A lone tyrosine stands out at the binding site of this target, a bacterial carrier domain-containing protein. It shares the site with serines, threonines, a stretch of hydrophobic side chains and several acidic residues. The binder is a helical minibinder of 86 residues.

Target sequence: MYQDKLRELLSKHGKLSVDAHGLETESDLYEAGLTSLTTVNLMLAIEDEFDVEFSDSMLSRKTFQSIGALCDALEELLD

Starting binder sequence: HRLARALAEAAERAIAARGVEPRVARRLLRAFDKYAKVRVAWGEPDRRPMVEAFFEIVLGDPELTREDAERVNRRFVRFARRLLGQ

Predicted complex (target, then binder):
């Protein structure tokens, strides 16, 4: 649903060791190089792109664990 | 959580005192607030002073110069240490 944009933002802000456009939807982003710091940069970029704000309850590691998890979080915020 | 909010307020005062462009100031405050909350939520031990982590956030922002970040950071360190009792 939002995967193309999320992969673009991951490529720009995640500082991953692999090309985000080649990641599987369920691939572990932390194993790909995402850290707490780059997660913050990614989160801010997502909030700006989609005009949303992650709630405090969404700030868990689970929310940012994969592209699929990010899609789920966005669907909740945008629904 | 009170501590994270107090640090964000200290950063806001330091940024305003340095005359940082409003768009840059808002992004810095959002970044710091989110980072403080993420570190709490993830249960990460604070091995680095929040100030040093702040530099990593700022250096990842293409709209800030390093000189601006260092000026803001010096005042932020002073406020943060006072709030943390250090």
């Amino acid at each position: 649903m939002y995967q193309d944009k999320l992969r673009e933002l991951l490529s720009k802000h995640g500082k991953l060791s692999v090309d985000a456009h080649g990641l599987e939807t369920e691939s572990d982003l932390y194993e790909a190089g995402l850290t707490s710091l780059t997660t913050v940069n990614l989160m801010l970029a997502i909030e700006d792109e989609f005009d949303v704000e992650f709630s405090d309850s969404m700030l868990s590691r689970k929310t940012f664990q994969s592209i699929g998890a990010l899609c789920d979080a966005l669907e909740e915020l945008l629904d | 959580h009170r501590l994270a909010r107090a640090l964000a307020e200290a950063a806001e005062r330091a940024i305003a005192a340095r005359g940082v462009e409003p768009r840059v100031a808002r992004r810095l405050l959002r970044a710091f607030d989110k980072y403080a909350k993420v570190r709490v939520a993830w249960g990460e031990p604070d091995r680095r002073p929040m100030v040093e982590a702040f530099f990593e956030i700022v250096l990842g922002d293409p709209e800030l110069t390093r000189e601006d970040a260092e000026r803001v950071n010096r005042r932020f360190v002073r406020f943060a240490r006072r709030l943390l009792g250090q």

All structures and outcomes here come from computation, and none has been measured in an experiment.

The binder initially meets the target mainly through its second helix, while its third helix covers target L37. Each variant is compared with the template, the best design up to that point.

Problem: What does Y35N do in the binder's second helix?

Solution: It is predicted to destabilize the complex. Binder Y35 lies against target L37 and V40, whereas the asparagine variant cannot be placed with confidence. A small polar amide is probably a poor substitute for an aromatic ring over these hydrophobic residues.

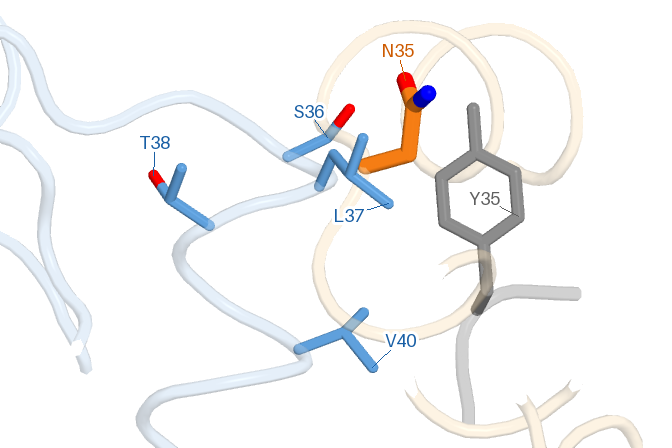
Y35N laid onto the earlier design's pose near target S36, L37, T38 and V40, with the old side chain gray, the new one orange and target residues blue. Throughout, dashed lines are the polar contacts of just the one model drawn; only those that persist from model to model count as bonds in the text.

Problem: How does the charge reversal D33R in the same helix fare?

Solution: The predicted stability is essentially unchanged. Neither side chain holds a lasting contact with the target. Binder E56 gains a backbone hydrogen bond to target N41, to no evident benefit, and the template stays as it is.

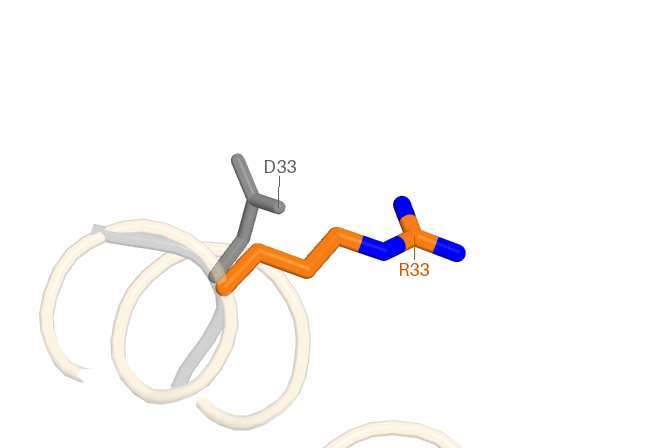
D33R, with no target residue close enough to draw.

Problem: What follows from E21P, in the loop before the second helix?

Solution: The variant is far more likely to bind, by the model, and becomes the template. Neither residue engages the target. Elsewhere, binder R39 replaces binder E44 as the hydrogen-bond partner of target S36, and binder R27 loses its salt bridge to target D48. These shifts hardly explain so large a gain, though proline may stiffen the loop and help position the helix.

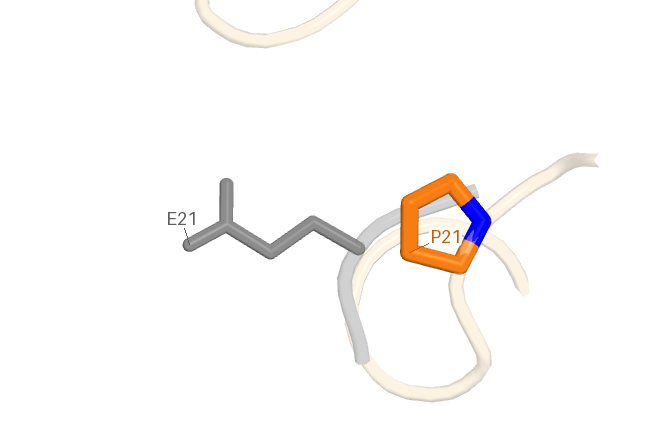
E21P, with no target residue within drawing range.

Problem: What happens when R30M and K37Q are made together?

Solution: The pair is predicted to destabilize the complex severely. Binder R30 pairs with target E47 and D48 while resting on L44, and binder K37 pairs with target D56 while resting on L59. With both charges gone, no reliable binding arrangement emerges. Neutral side chains cannot form these salt bridges, a likely cause, though each mutation's share is unknown.

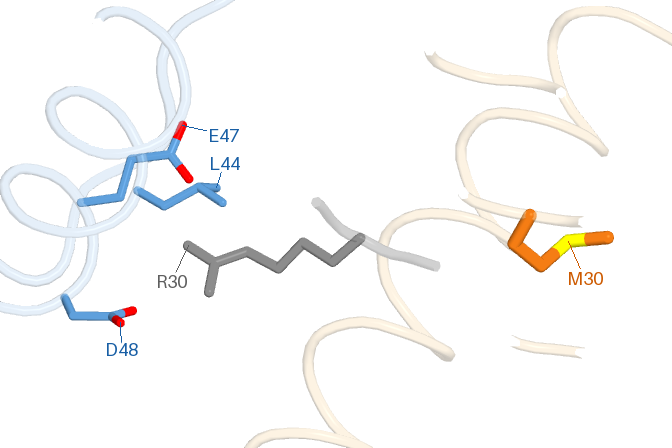
R30M laid onto the earlier design's pose, beside target L44, E47 and D48.

Problem: How do the bulkier side chains of Y35W and A41Y affect the design?

Solution: By the model, binding becomes much less likely. In the template, Y35 covers target S36, L37 and V40, and A41 sits against target L59. The variant's position on the target is uncertain. One or both larger rings may crowd a close-fitting surface.

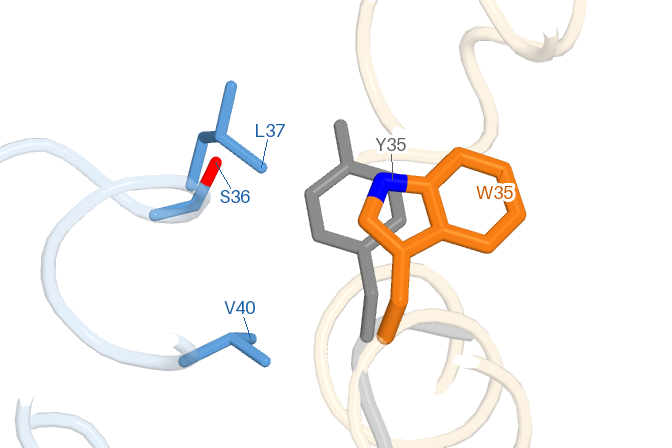
Y35W with target S36, L37 and V40.

Problem: What is the effect of W42V in the second helix with A53D in the third?

Solution: A large destabilization is predicted. Binder W42 spreads across target Y30, T35, S36, T39, S60 and R61 and hydrogen-bonds to the backbone of L59. Valine retains only Y30. Binder D53 presses on target L37, which alanine only grazes, bringing a charge against a hydrophobic side chain. Binder R30 also loses its bridge to target D48. Both the lost indole and the added acid could contribute.

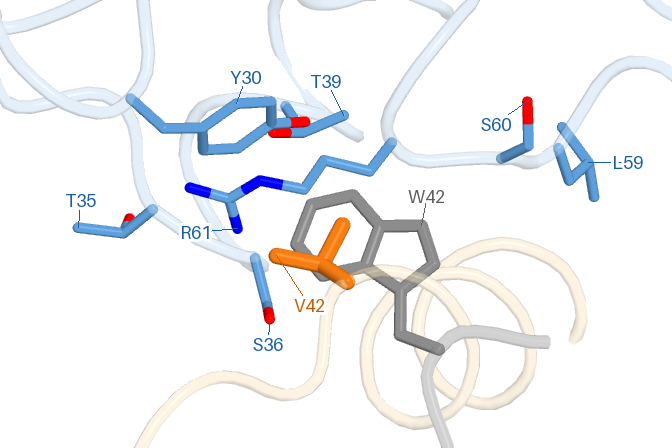
W42V with target Y30, T35, S36, T39, L59, S60 and R61.

Problem: What does Y35N do in combination with E56D?

Solution: This variant is far less likely to bind, by the model. Binder Y35 and E56 both lie against target L37, and with both shortened there is no dependable placement. Less cover for that leucine is a plausible reason. The earlier Y35N variant has a different template, so the role of E56D remains unresolved.

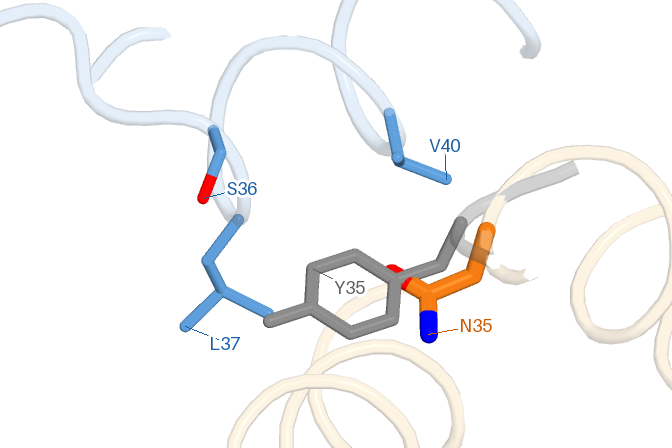
Y35N with target S36, L37 and V40.

Problem: What comes of the conservative mutation V58L in the third helix?

Solution: The model predicts a less stable complex. Neither residue keeps contact with the target, although target S36 switches its hydrogen bond from binder R39 back to E44. The larger leucine may disturb the binder's own packing, but the contacts do not settle the cause.

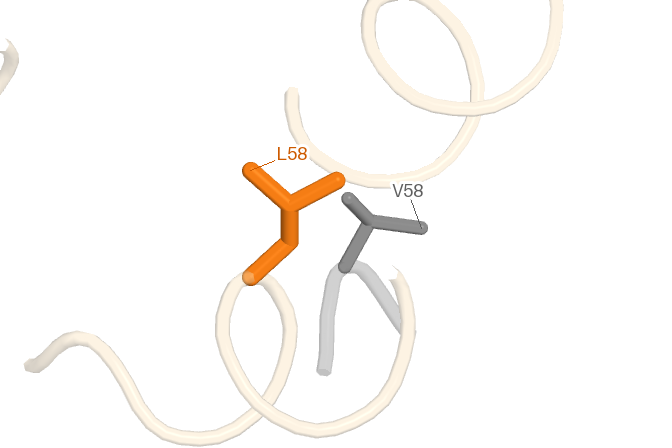
V58L, with no target residue near enough to show.

Problem: How does the design respond to R18E in the first helix and P49Q in the third?

Solution: Together they are predicted to stabilize the complex, and both enter the template. Neither position engages the target, and binder R39 even loses its hydrogen bond to target S36, so the contacts offer no explanation. An effect on the binder's own helices is possible, but cannot be assigned to either mutation.

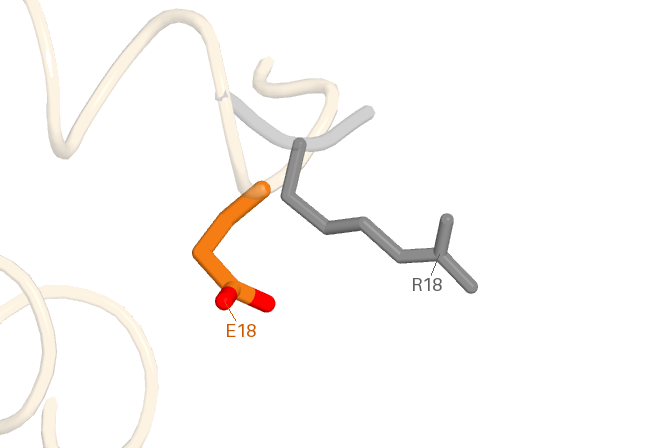
R18E, with no target residue close enough to draw.

Problem: What about R23E, early in the second helix?

Solution: Binding is less likely, by the model. Neither side chain has a persistent partner on the target, which leaves the result unexplained by contacts. Added negative charge might be unwelcome on a helix that faces acidic residues.

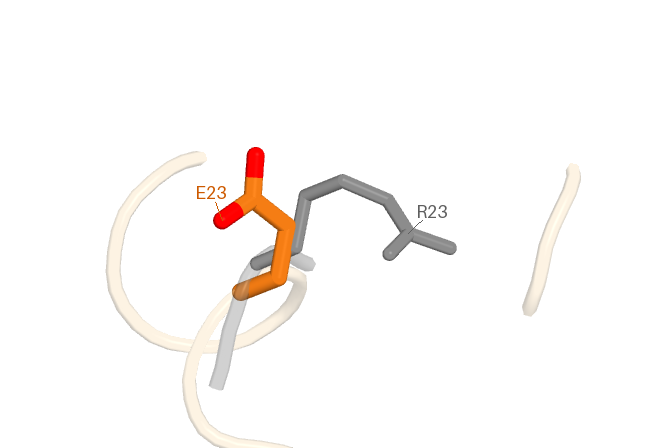
R23E, with no target residue within drawing range.

Problem: What does K37R, an exchange of one positive residue for another, do?

Solution: It is predicted to destabilize the complex. Arginine keeps the salt bridge to target D56 and the contact with L59, but binder K34 loses its hydrogen bond to the backbone of target F54. The broader guanidinium group may nudge its surroundings, suggesting that shape matters here as well as charge.

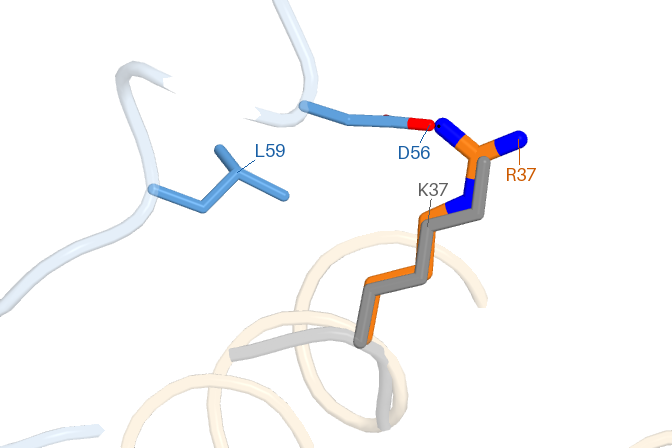
K37R with target D56 and L59.

Problem: What is the result of V38A, in the middle of the second helix?

Solution: The complex is predicted to be far less stable. Binder V38 nestles against target V40 and L59, and with alanine the model cannot settle on a trustworthy arrangement. Removing the valine's methyl groups probably leaves a gap in the hydrophobic center of the interface.

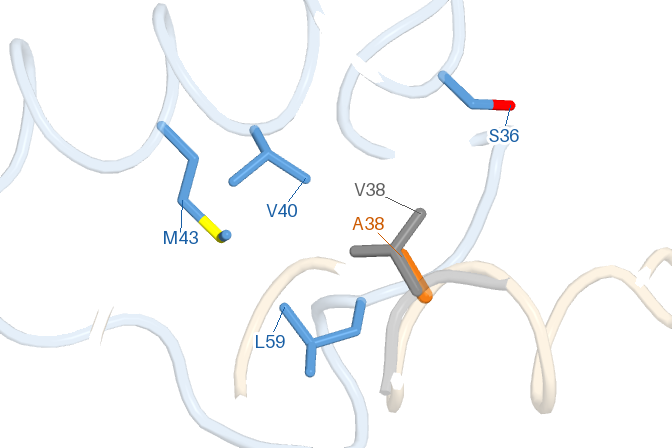
V38A with target S36, V40, M43 and L59.

Problem: How do V24T and A41E fare as a pair?

Solution: The modelled likelihood of binding falls sharply. Binder V24 has no regular target contact, while A41 rests on target L59, and the variant's placement is doubtful. A long, charged glutamate would suit that leucine poorly, though V24T may also contribute.

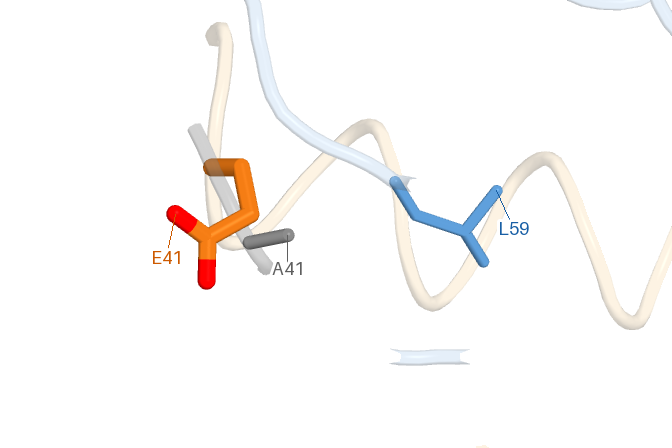
A41E with target L59.

Problem: What happens with A31G in the second helix and E44D in the loop after it?

Solution: They are predicted to destabilize the complex greatly. Glycine, like alanine, only brushes target V40 and L44, but it tends to weaken a helix. Binder E44 forms a salt bridge with target R61 that the shorter aspartate does not maintain. Either change could account for the loss.

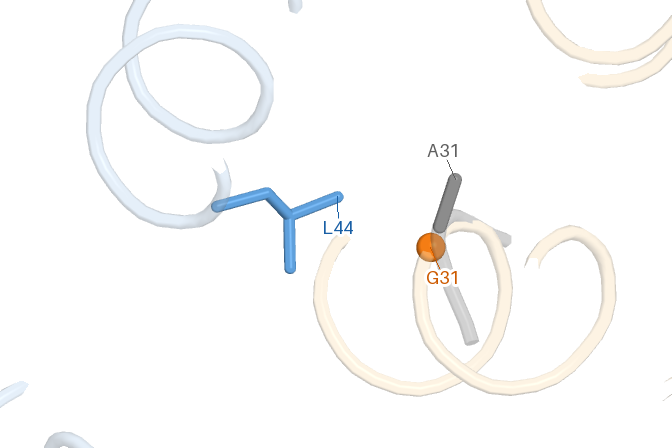
A31G with target L44.

Problem: What do H1S at the binder's N-terminus and F79E in its fourth helix do?

Solution: The variant is more likely to bind, by the model, and both mutations are carried into the template. Neither position contacts the target steadily. Binder R39 regains its hydrogen bond to target S36, but an earlier variant improves while losing that bond, so it is an incomplete explanation at best.

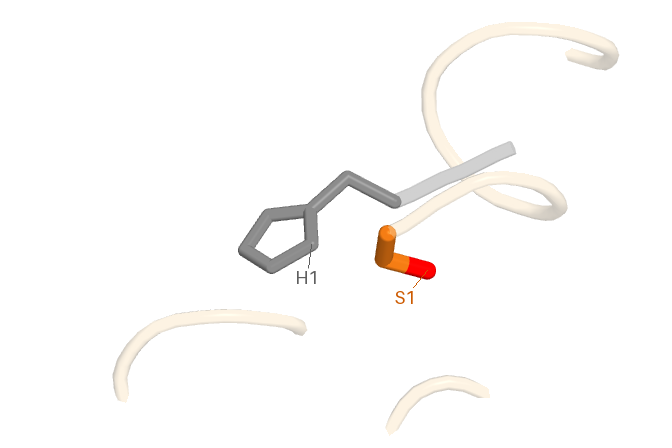
H1S, with no target residue near enough to show.

Problem: What is the outcome when V24T is paired with Q49S?

Solution: The prediction is a less stable complex. Neither position engages the target before or after, so contacts give no reason. Serine favors helices less than glutamine does, and threonine adds polarity, which might unsettle the binder itself.

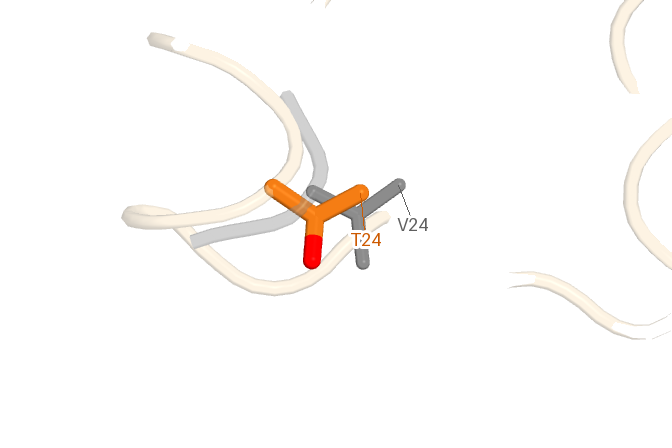
V24T, with no target residue close enough to draw.

Problem: How do the neighboring mutations V38I and R39S change the picture?

Solution: They make binding less likely, by the model. Valine sits firmly on target V40 and L59, whereas isoleucine only skims these and S36, T39 and M43. Binder S39 lacks the arginine's hydrogen bond to target S36. The salt bridge from binder E44 to target R61 and the contact of binder A53 with target L37 also disappear. The binder seems to seat less closely, through either mutation or both.

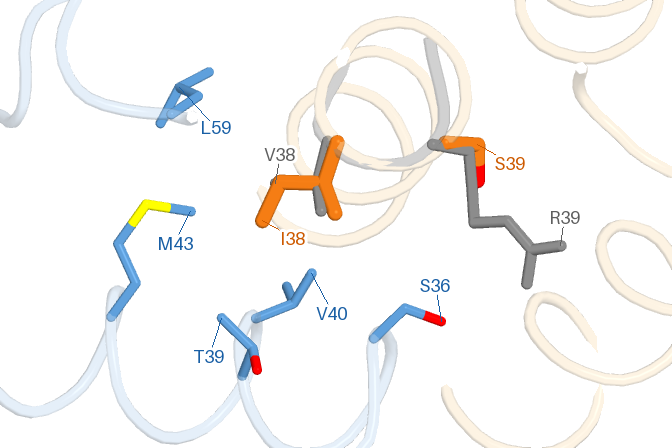
V38I and R39S with target S36, T39, V40, M43 and L59.

Problem: What do V38F and the charge reversal E56K do together?

Solution: They are predicted to destabilize the complex by a wide margin. Binder F38 leaves target V40 and reaches S36, T39, L59, S60, R61 and F64, while binder K56 still lies on target L37. Binder A41 loses target L59, and binder W42 loses both target T39 and its hydrogen bond to the L59 backbone. The phenylalanine appears to intrude on the tryptophan's space, though an effect of E56K cannot be excluded.

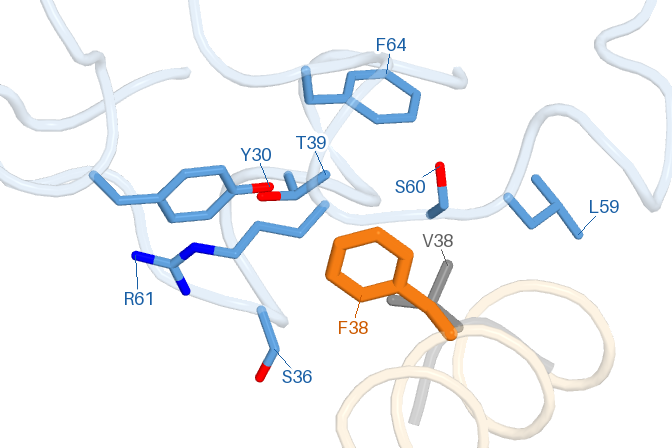
V38F with target Y30, S36, T39, L59, S60, R61 and F64.

The best design overall carries H1S, R18E, E21P, P49Q and F79E. By the model it is far more likely to bind than the starting design, and its interface is predicted with confidence.

Final binder sequence: SRLARALAEAAERAIAAEGVPPRVARRLLRAFDKYAKVRVAWGEPDRRQMVEAFFEIVLGDPELTREDAERVNRRFVREARRLLGQ

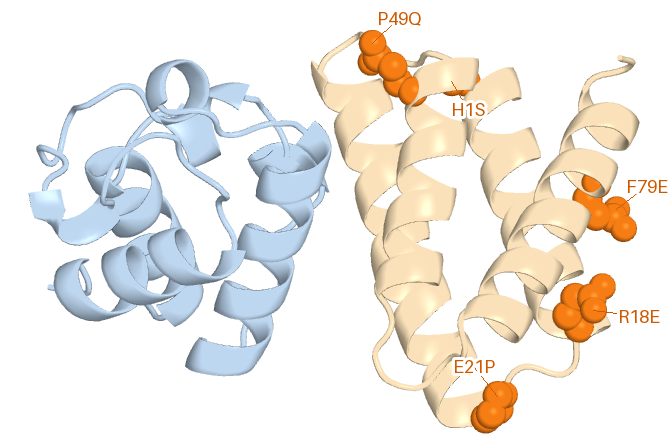
The final complex, with the target pale blue, the binder pale orange and side chains that differ from the start as orange spheres.

The predictions favor a closely fitted hydrophobic center on the binder's second helix: Y35 over target L37 and V40, a compact V38 against target V40 and L59, a small A41 beside target L59, and W42 stretching to target Y30 and hydrogen-bonding to the L59 backbone. Binder A53, E56 and I57 complete the cover of target L37.

Around this center, the predictions favor complementary charges. Binder R30 meets target E47 and D48, binder K34 meets target E47 and E53, and binder K37, preferred over arginine, meets target D56. Binder E44 reaches target R61, and binder R39 hydrogen-bonds to target S36.

The model argues against shrinking Y35 or V38 and, on the less direct evidence of paired mutations, against shrinking W42, adding bulk at 35, 38 or 41, neutralizing R30 and K37, or placing new acids against the target's leucines. Every retained mutation lies outside the direct contacts, so the predictions favor keeping this binding face and refining the scaffold behind it, most clearly with proline at binder position 21.